Engineer: An exposed tryptophan, just ahead of the active-site cysteines, is the landmark of this site on our target, thioredoxin. The binder is a nanobody, numbered sequentially along its chain rather than by an antibody scheme.

The target sequence is: MAETGAEIQAVTDAEFESIVLKADRPVLVDFWAAWCGPCRMIAPIVEQLHGELGDKVTVMKMDIDENPATPISLGIASIPTVIIFKDGKPADRTVGYRPNMKGDLKAKLEALISPA

The starting binder is: QVQLQESGGGLVQPGGSLRLSCAASGFKIIDNYVYWVRQAPEKGLEWVSTIYPGGGNVYYADSVKGRFTVSRDNAKNTLYLQMNSLKPEDAAQYYCAKFGKDNPEGARLYRGQGTQVTVSS

Modelled complex:
Amino acid sequence: MAETGAEIQAVTDAEFESIVLKADRPVLVDFWAAWCGPCRMIAPIVEQLHGELGDKVTVMKMDIDENPATPISLGIASIPTVIIFKDGKPADRTVGYRPNMKGDLKAKLEALISPA
Amino acid sequence: QVQLQESGGGLVQPGGSLRLSCAASGFKIIDNYVYWVRQAPEKGLEWVSTIYPGGGNVYYADSVKGRFTVSRDNAKNTLYLQMNSLKPEDAAQYYCAKFGKDNPEGARLYRGQGTQVTVSS
């Protein structure tokens, strides 16, 4: 079975530097695992952010069980964790699910979008 | 309560071997992804290997492939890291770790206090 049905693209440990750290626009990465119930509550939020801002930011997901090197090196101590990257560095880190987190994340992403 | 306790570290010469142990309580190693990670002085954590639940497939960082081997003893609920052909760059504090459920934040990384591996000529 192909990895289909999700609009959010996955990133791997091997791809992380090129896709996320070397990106020339903000990148949001959703760190998750299949067994993590609260992680599934974040998925629709990041999908909505992708739909609303995807022409200006990149939205990715990373399975921490299958790609452990990156989350370990980033010091991720809990999941779900959402990190926004800009200019090769973490610009924001949100730990855990909150019902109102979409608005906070959107505002943070919008603040990082460079004016054309 | 999830607890992990590492042991078996020490001082070895380059090319030497060590076997680390990770005693687990509060969960069964066979049911979980369990990691070996390490931290060299003034560096962040580096992933070393993962053992998968069930069948126990093991995945290694490129830097240790062919030199390190993970095994587990399910009856003792203990994970092992056999380290062969050790290099100076392998010197670090070694931890076993897992993500586990943590109310209310979803899941968090559990690890022990670590065990020190020193490689010097």
């Amino acid at each position: 079975m192909a990895e289909t049905g999700a609009e959010i693209q996955a990133v791997t440990d091997a791809e992380f530097e090129s896709i996320v750290l070397k990106a020339d626009r903000p990148v949001l990465v959703d760190f998750w695992a299949a067994w993590c119930g609260p992680c599934r509550m974040i998925a629709p939020i990041v999908e909505q952010l992708h739909g609303e801002l995807g022409d200006k930011v990149t939205v990715m997901k990373m399975d921490i069980d299958e790609n452990p090197a990156t989350p370990i090196s980033l010091g991720i101590a809990s999941i779900p964790t959402v990190i926004i990257f800009k200019d090769g560095k973490p610009a924001d880190r949100t730990v855990g699910y909150r019902p109102n987190m979409k608005g906070d994340l959107k505002a943070k992403l919008e603040a990082l979008i460079s004016p054309a | 309560q999830v607890q992990l306790q590492e042991s078996g570290g020490g001082l070895v010469q380059p090319g030497g071997s060590l076997r680390l142990s990770c005693a687990a309580s509060g969960f069964k190693i066979i049911d979980n992804y369990v990691y070996w990670v390490r931290q060299a002085p003034e560096k962040g954590l580096e992933w070393v290997s993962t053992i998968y639940p069930g069948g126990g497939n093991v995945y290694y960082a490129d830097s240790v492939k062919g030199r390190f081997t993970v095994s587990r003893d399910n009856a003792k609920n203990t994970l092992y890291l056999q380290m062969n052909s050790l290099k100076p760059e392998d010197a670090a504090q070694y931890y076993c770790a897992k993500f586990g459920k943590d109310n209310p934040e979803g899941a968090r990384l559990y690890r022990g206090q670590g065990t020190q591996v020193t490689v010097s000529s």

Analyst: All the structures and binding effects we discuss are computed, and none is measured. Each trial ranks a variant against the parent, the best design up to that point.

Engineer: Is binding lost with F to S at position 99, in the binder's CDR3?

Analyst: Yes, predicted binding declines sharply. F99 rests against the target's W35, I64, S78 and I79, while the serine variant has no reliable placement on the target. A small polar side chain probably cannot fill this largely hydrophobic patch. F99 stays.

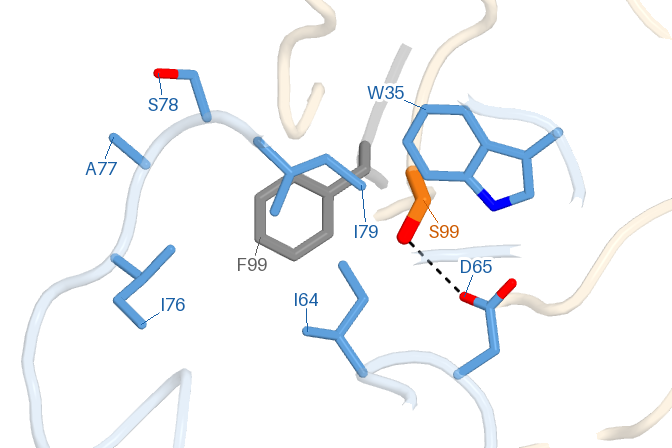
F to S at position 99, with the old side chain gray, the new one orange and target residues, including W35, I64 and I79, blue. Throughout, dashed lines are the polar contacts of just the one model drawn; only those that persist from model to model count as bonds in the text.

Engineer: Would L to W at position 109, also in CDR3, be a gain or a loss?

Analyst: A predicted loss. L109 lies against the target's A77, and their backbones share a hydrogen bond. With tryptophan, the binding geometry becomes uncertain. Its bulky ring may not fit where the chains run so close, and the parent keeps leucine.

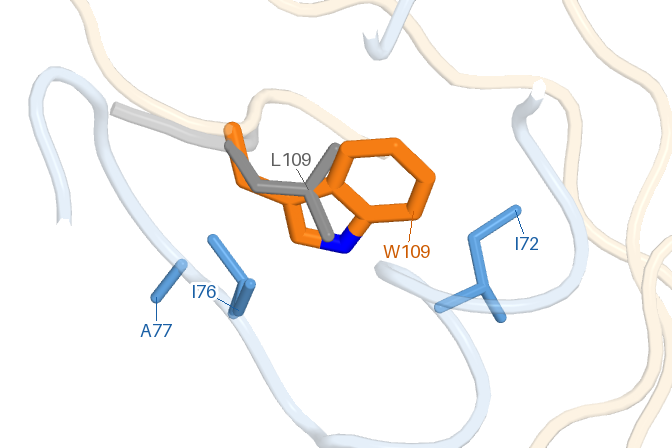
L to W at position 109, with target residues I72, I76 and A77.

Engineer: Does A to I at position 107 in CDR3 improve complementarity?

Analyst: No, modelled binding worsens. A107 touches the target's W35 and I79 and makes a backbone hydrogen bond with I79. The variant gives no trustworthy arrangement to inspect, but isoleucine branches right beside the backbone, which could crowd that pairing. The mutation is dropped.

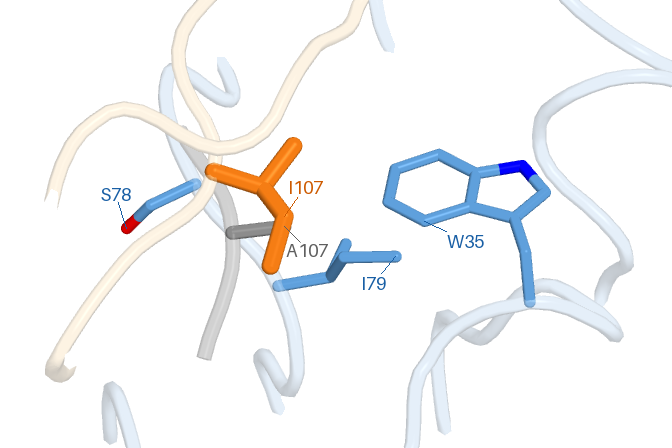
A to I at position 107, with target residues W35, S78 and I79.

Engineer: With Y to R at position 33 in CDR1, plus A to Y at position 107, would the complex be more or less stable?

Analyst: More stable, by prediction. R33 keeps the contact that Y33 has with the target's D65 and adds a salt bridge to it. Y107 retains the backbone bond to the target's I79, packs against W35 and C36 in place of W35 and I79, and hydrogen-bonds to the W35 backbone. The binder's Y52 also gains a hydrogen bond to the D65 backbone. Charge pairing and a broader aromatic surface could both help, so neither mutation gets sole credit. Both enter the new parent.

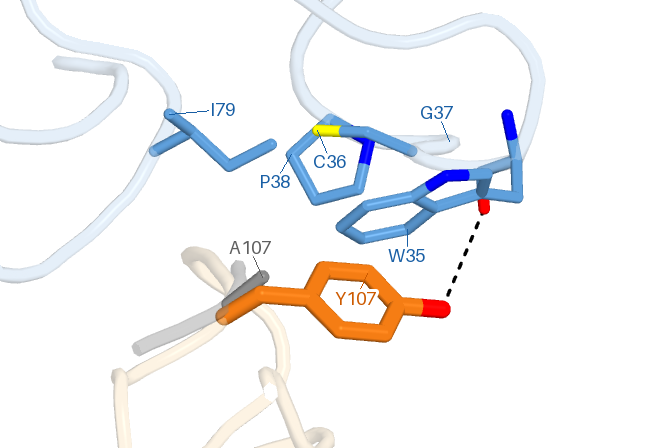
A to Y at position 107, with target residues W35, C36, P38 and I79.

Engineer: Is binding lost with R to T at position 33?

Analyst: No, it is predicted to be roughly preserved. Threonine gives up the salt bridge and only grazes the target's D65, which suggests that the charge pair is dispensable. With no clear advantage to threonine, R33 stays.

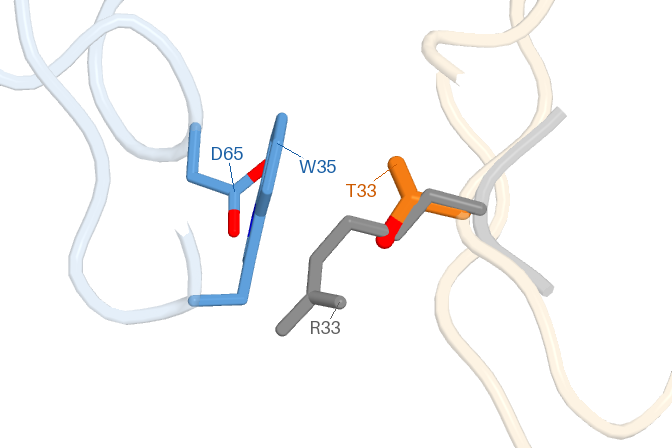
R to T at position 33, with target residues W35 and D65.

Engineer: Would Y to D at position 107 be a gain or a loss?

Analyst: A loss in computed binding. Aspartate still touches the target's W35 and keeps the backbone bond to I79, but loses the C36 contact and the hydrogen bond to W35. A short, charged group seems a poor cover for this mostly nonpolar surface. Y107 remains.

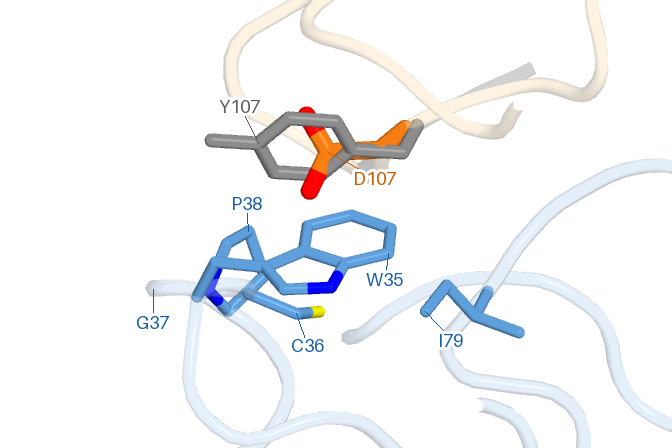
Y to D at position 107, with target residues W35, C36 and I79.

Engineer: Does L to V at position 109 make for a better fit?

Analyst: No, predicted binding worsens, so leucine stays. Valine keeps both the packing and the backbone bond with the target's A77, and the binder's L45 even gains contact with the target's I72. These contacts don't explain the decline.

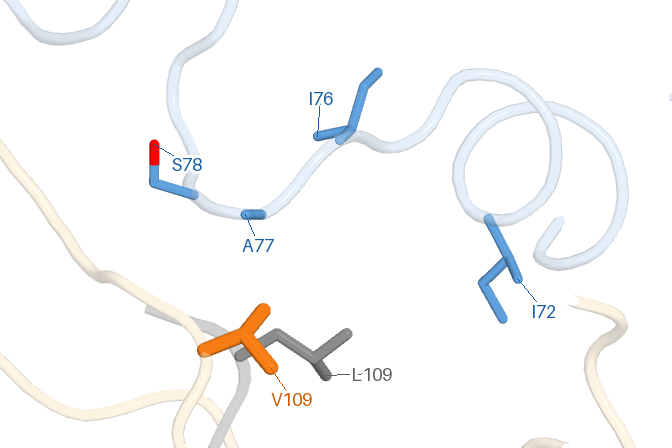
L to V at position 109, with target residues I72, I76, A77 and S78.

Engineer: If R to I at position 33 went into the binder, would the complex be more or less stable?

Analyst: Less stable, as modelled. Isoleucine still lies against the target's D65, without a salt bridge. Threonine lacks that bridge too and is tolerated, so the cost may come from pressing a wholly nonpolar, branched group against a carboxylate. The parent keeps R33.

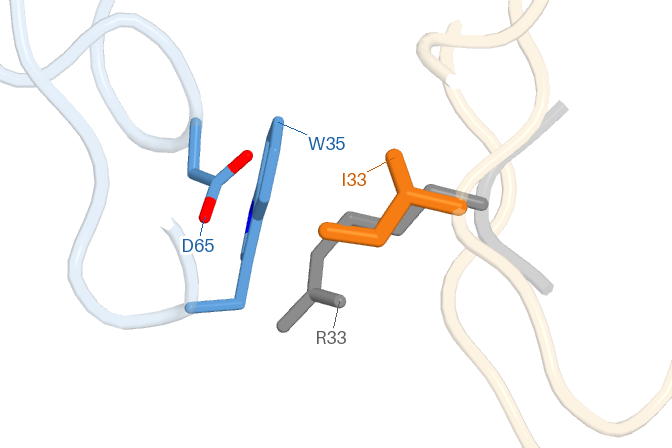
R to I at position 33, with target residues W35 and D65.

Engineer: Is binding lost with P to D at position 104, in CDR3?

Analyst: No, computed binding holds about level. Proline and aspartate each just brush the target's P38, so the added charge apparently has little to act on. P104 is retained.

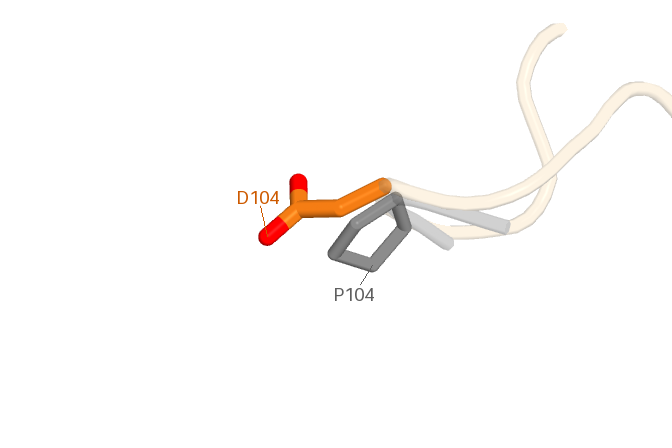
P to D at position 104, with no target residue near enough to be drawn.

Engineer: And would P to L at position 104 be a gain or a loss?

Analyst: Neither one, by prediction. Proline's faint touch on the target's P38 gives way to no consistent contact at all. With charged and hydrophobic replacements both tolerated, this position looks peripheral. The parent is unchanged.

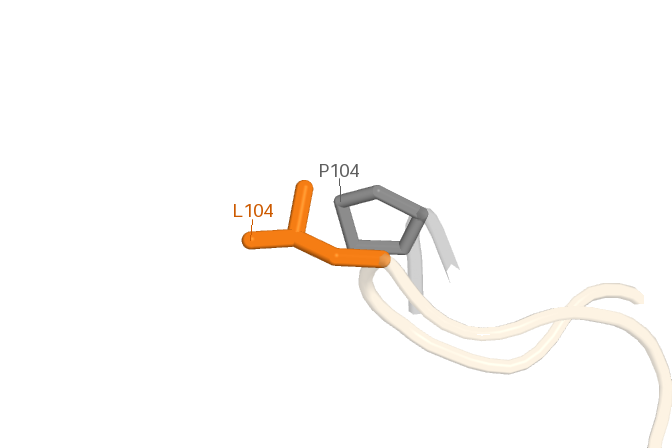
P to L at position 104, with no target residue close enough to show.

Engineer: Does E to Y at position 105, in CDR3, improve complementarity?

Analyst: Yes, predicted binding improves. Glutamate only skims the target's P38, I79, P80, G96 and Y97, whereas tyrosine settles against Y97. The binder's Y107 loses its hydrogen bond to the target's W35 backbone, but the new contact between aromatic residues appears to outweigh that. Y105 joins the parent.

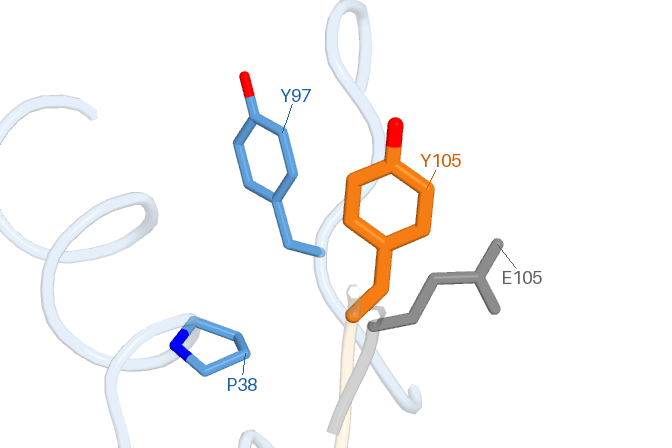
E to Y at position 105, with target residues P38 and Y97.

Engineer: Would R to G at position 108, in CDR3, leave the complex more or less stable?

Analyst: Less stable in the prediction. Both residues make only glancing contact with the target's A77 and S78, so contacts don't account for it. Glycine might loosen the stretch between binder positions 107 and 109, which both bond to the target's backbone. R108 stays.

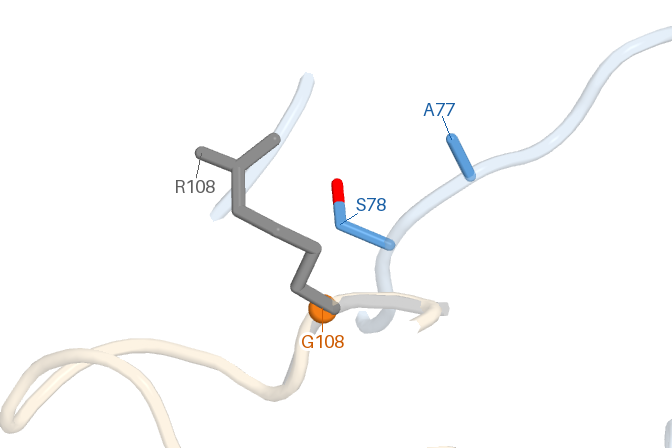
R to G at position 108, with target residues A77 and S78.

Engineer: Is binding lost with Y to E at position 105 together with Y to M at position 107?

Analyst: Yes, modelled binding declines. Position 105 trades its packing against the target's Y97 for a backbone hydrogen bond with it. M107 keeps the target's W35 and C36 and the backbone bond to I79, but leans on I79 where the parent's Y107 now reaches P38. Losing two aromatic rings plausibly costs useful surface, though their shares can't be separated. Both tyrosines stay.

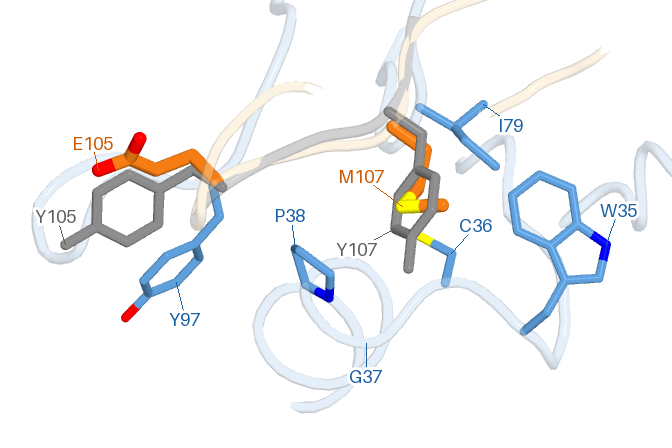
Y to E at position 105 and Y to M at position 107, with target residues W35, C36, P38, I79 and Y97.

Engineer: Would R to L at position 33, combined with F to W at position 99, be a gain or a loss?

Analyst: Neither one, as computed. L33 touches the target's D65 without the salt bridge, while W99 keeps the phenylalanine's contacts and extends to the target's I76 and A77. The binder's Y35 picks up contact with the target's P68, and Y107 regains its hydrogen bond to the target's W35 backbone. The mutations may offset each other, or each may be neutral. Neither is carried forward.

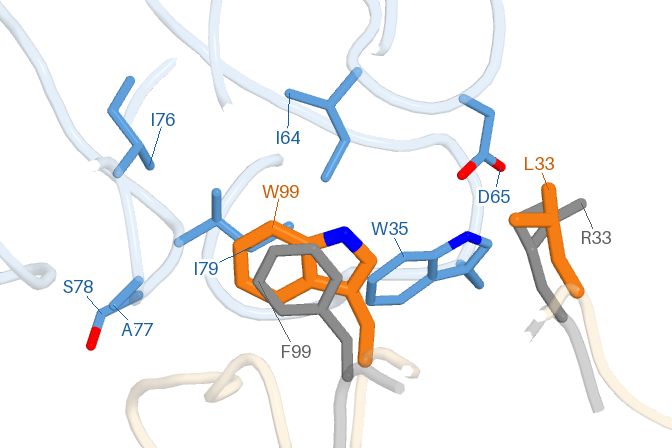
R to L at position 33 and F to W at position 99, with target residues W35, D65, I76, A77 and I79.

Engineer: Does Y to S at position 107 improve the match to the target?

Analyst: No, binding is expected to worsen. Serine keeps the target's W35 and the I79 backbone bond and adds a backbone hydrogen bond to S78, but gives up C36 and P38. Elsewhere, the binder's D102 bonds to the target's G37 backbone, and Y105 comes away from the target's Y97. The new hydrogen bonds apparently don't repay the lost packing, so Y107 stays.

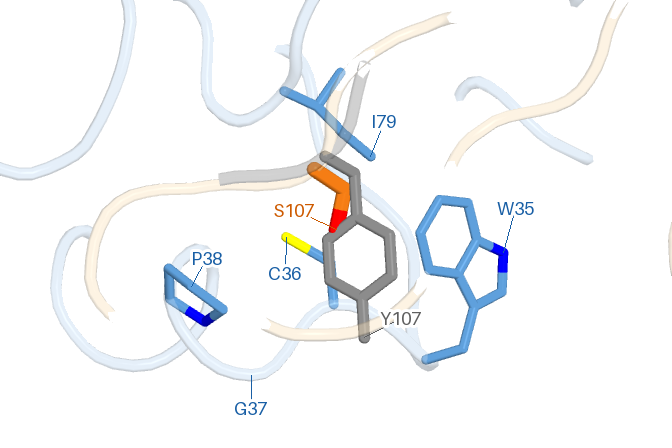
Y to S at position 107, with target residues W35, C36, G37, P38 and I79.

Engineer: With F to M at position 99, would the complex be more or less stable?

Analyst: Less stable, the prediction says. Methionine meets the same target residues, W35, I64, S78 and I79, so the contacts alone give no reason. A flat, rigid ring may fill the space better than a flexible chain. F99 is kept.

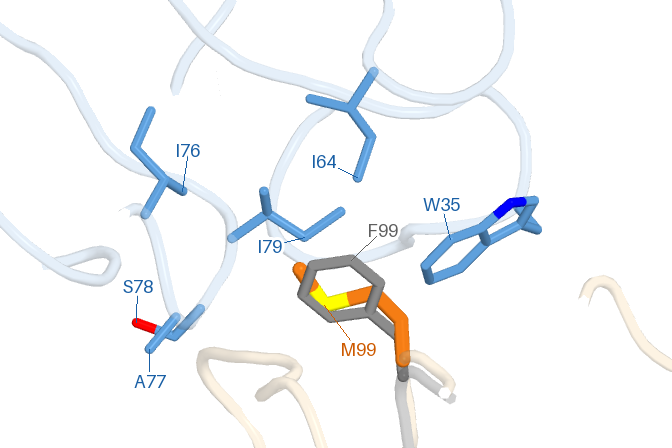
F to M at position 99, with target residues W35, I64, S78 and I79.

Engineer: Is binding lost with Y to N at position 107?

Analyst: Yes, predicted binding falls. Like serine, asparagine touches the target's W35 and makes backbone hydrogen bonds with S78 and I79, but misses C36 and P38. This again suggests that the ring's reach matters, and the parent keeps it.

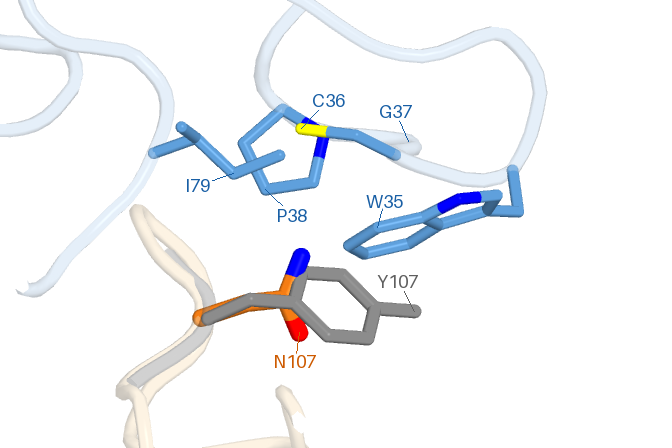
Y to N at position 107, with target residues W35, C36, P38 and I79.

Engineer: Would Y to F at position 52, in CDR2, be a gain or a loss?

Analyst: A predicted gain. Y52 hydrogen-bonds to the backbone of the target's D65, while phenylalanine, lacking the hydroxyl, packs against that residue. Perhaps the bond is worth less than the cost of stripping water from the hydroxyl. F52 is carried forward.

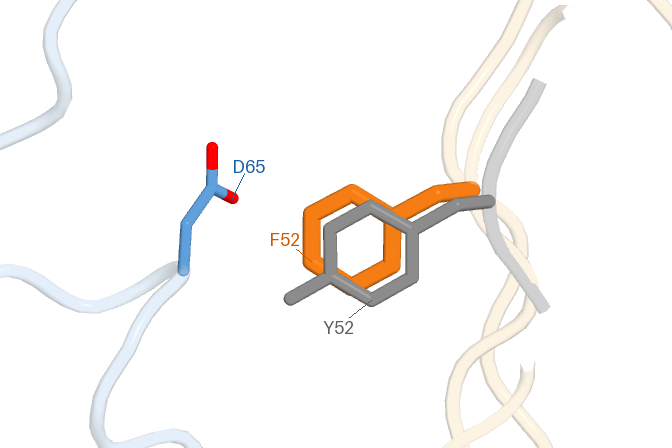
Y to F at position 52, with target residue D65.

Engineer: Which design ranks highest overall?

Analyst: That one, with a confidently modelled interface and far better predicted binding than the start. It carries Y to R at position 33, Y to F at position 52, E to Y at position 105 and A to Y at position 107.

Its sequence is: QVQLQESGGGLVQPGGSLRLSCAASGFKIIDNRVYWVRQAPEKGLEWVSTIFPGGGNVYYADSVKGRFTVSRDNAKNTLYLQMNSLKPEDAAQYYCAKFGKDNPYGYRLYRGQGTQVTVSS

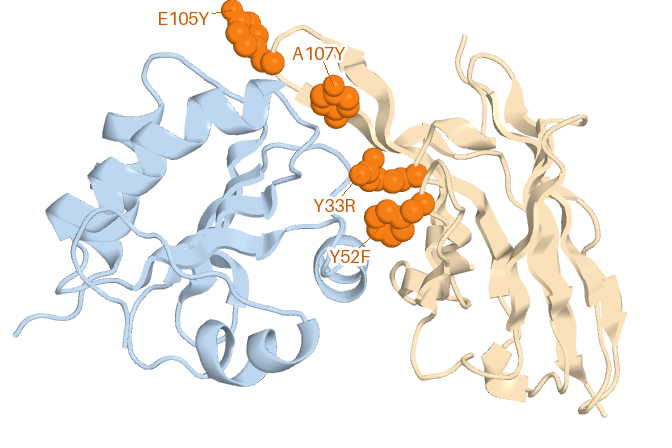
The whole final complex, with the target pale blue, the binder pale orange and side chains that differ from the start as orange spheres.

Engineer: So what does this target want from a binder?

Analyst: The predictions favor aromatic side chains in CDR3: F99 in the target patch formed by W35, I64, S78 and I79, Y107 across the target's W35, C36 and P38, and Y105 against its Y97. Binder positions 107 and 109 also make backbone bonds with the target's I79 and A77, and leucine suits 109 better than valine or tryptophan.

Beside the target's D65, they favor phenylalanine at binder position 52 and accept either arginine or threonine at 33. The framework's V37 and W47 together cover the target's helical P68, A69 and I72, though no trial varies them. Binder position 104 tolerates both replacements tried.

They argue against serine or methionine at binder position 99, isoleucine at 33 or 107, small polar residues at 107 and glycine at 108. On this surface, predicted binding tends to reward a well-placed ring more than an extra hydrogen bond.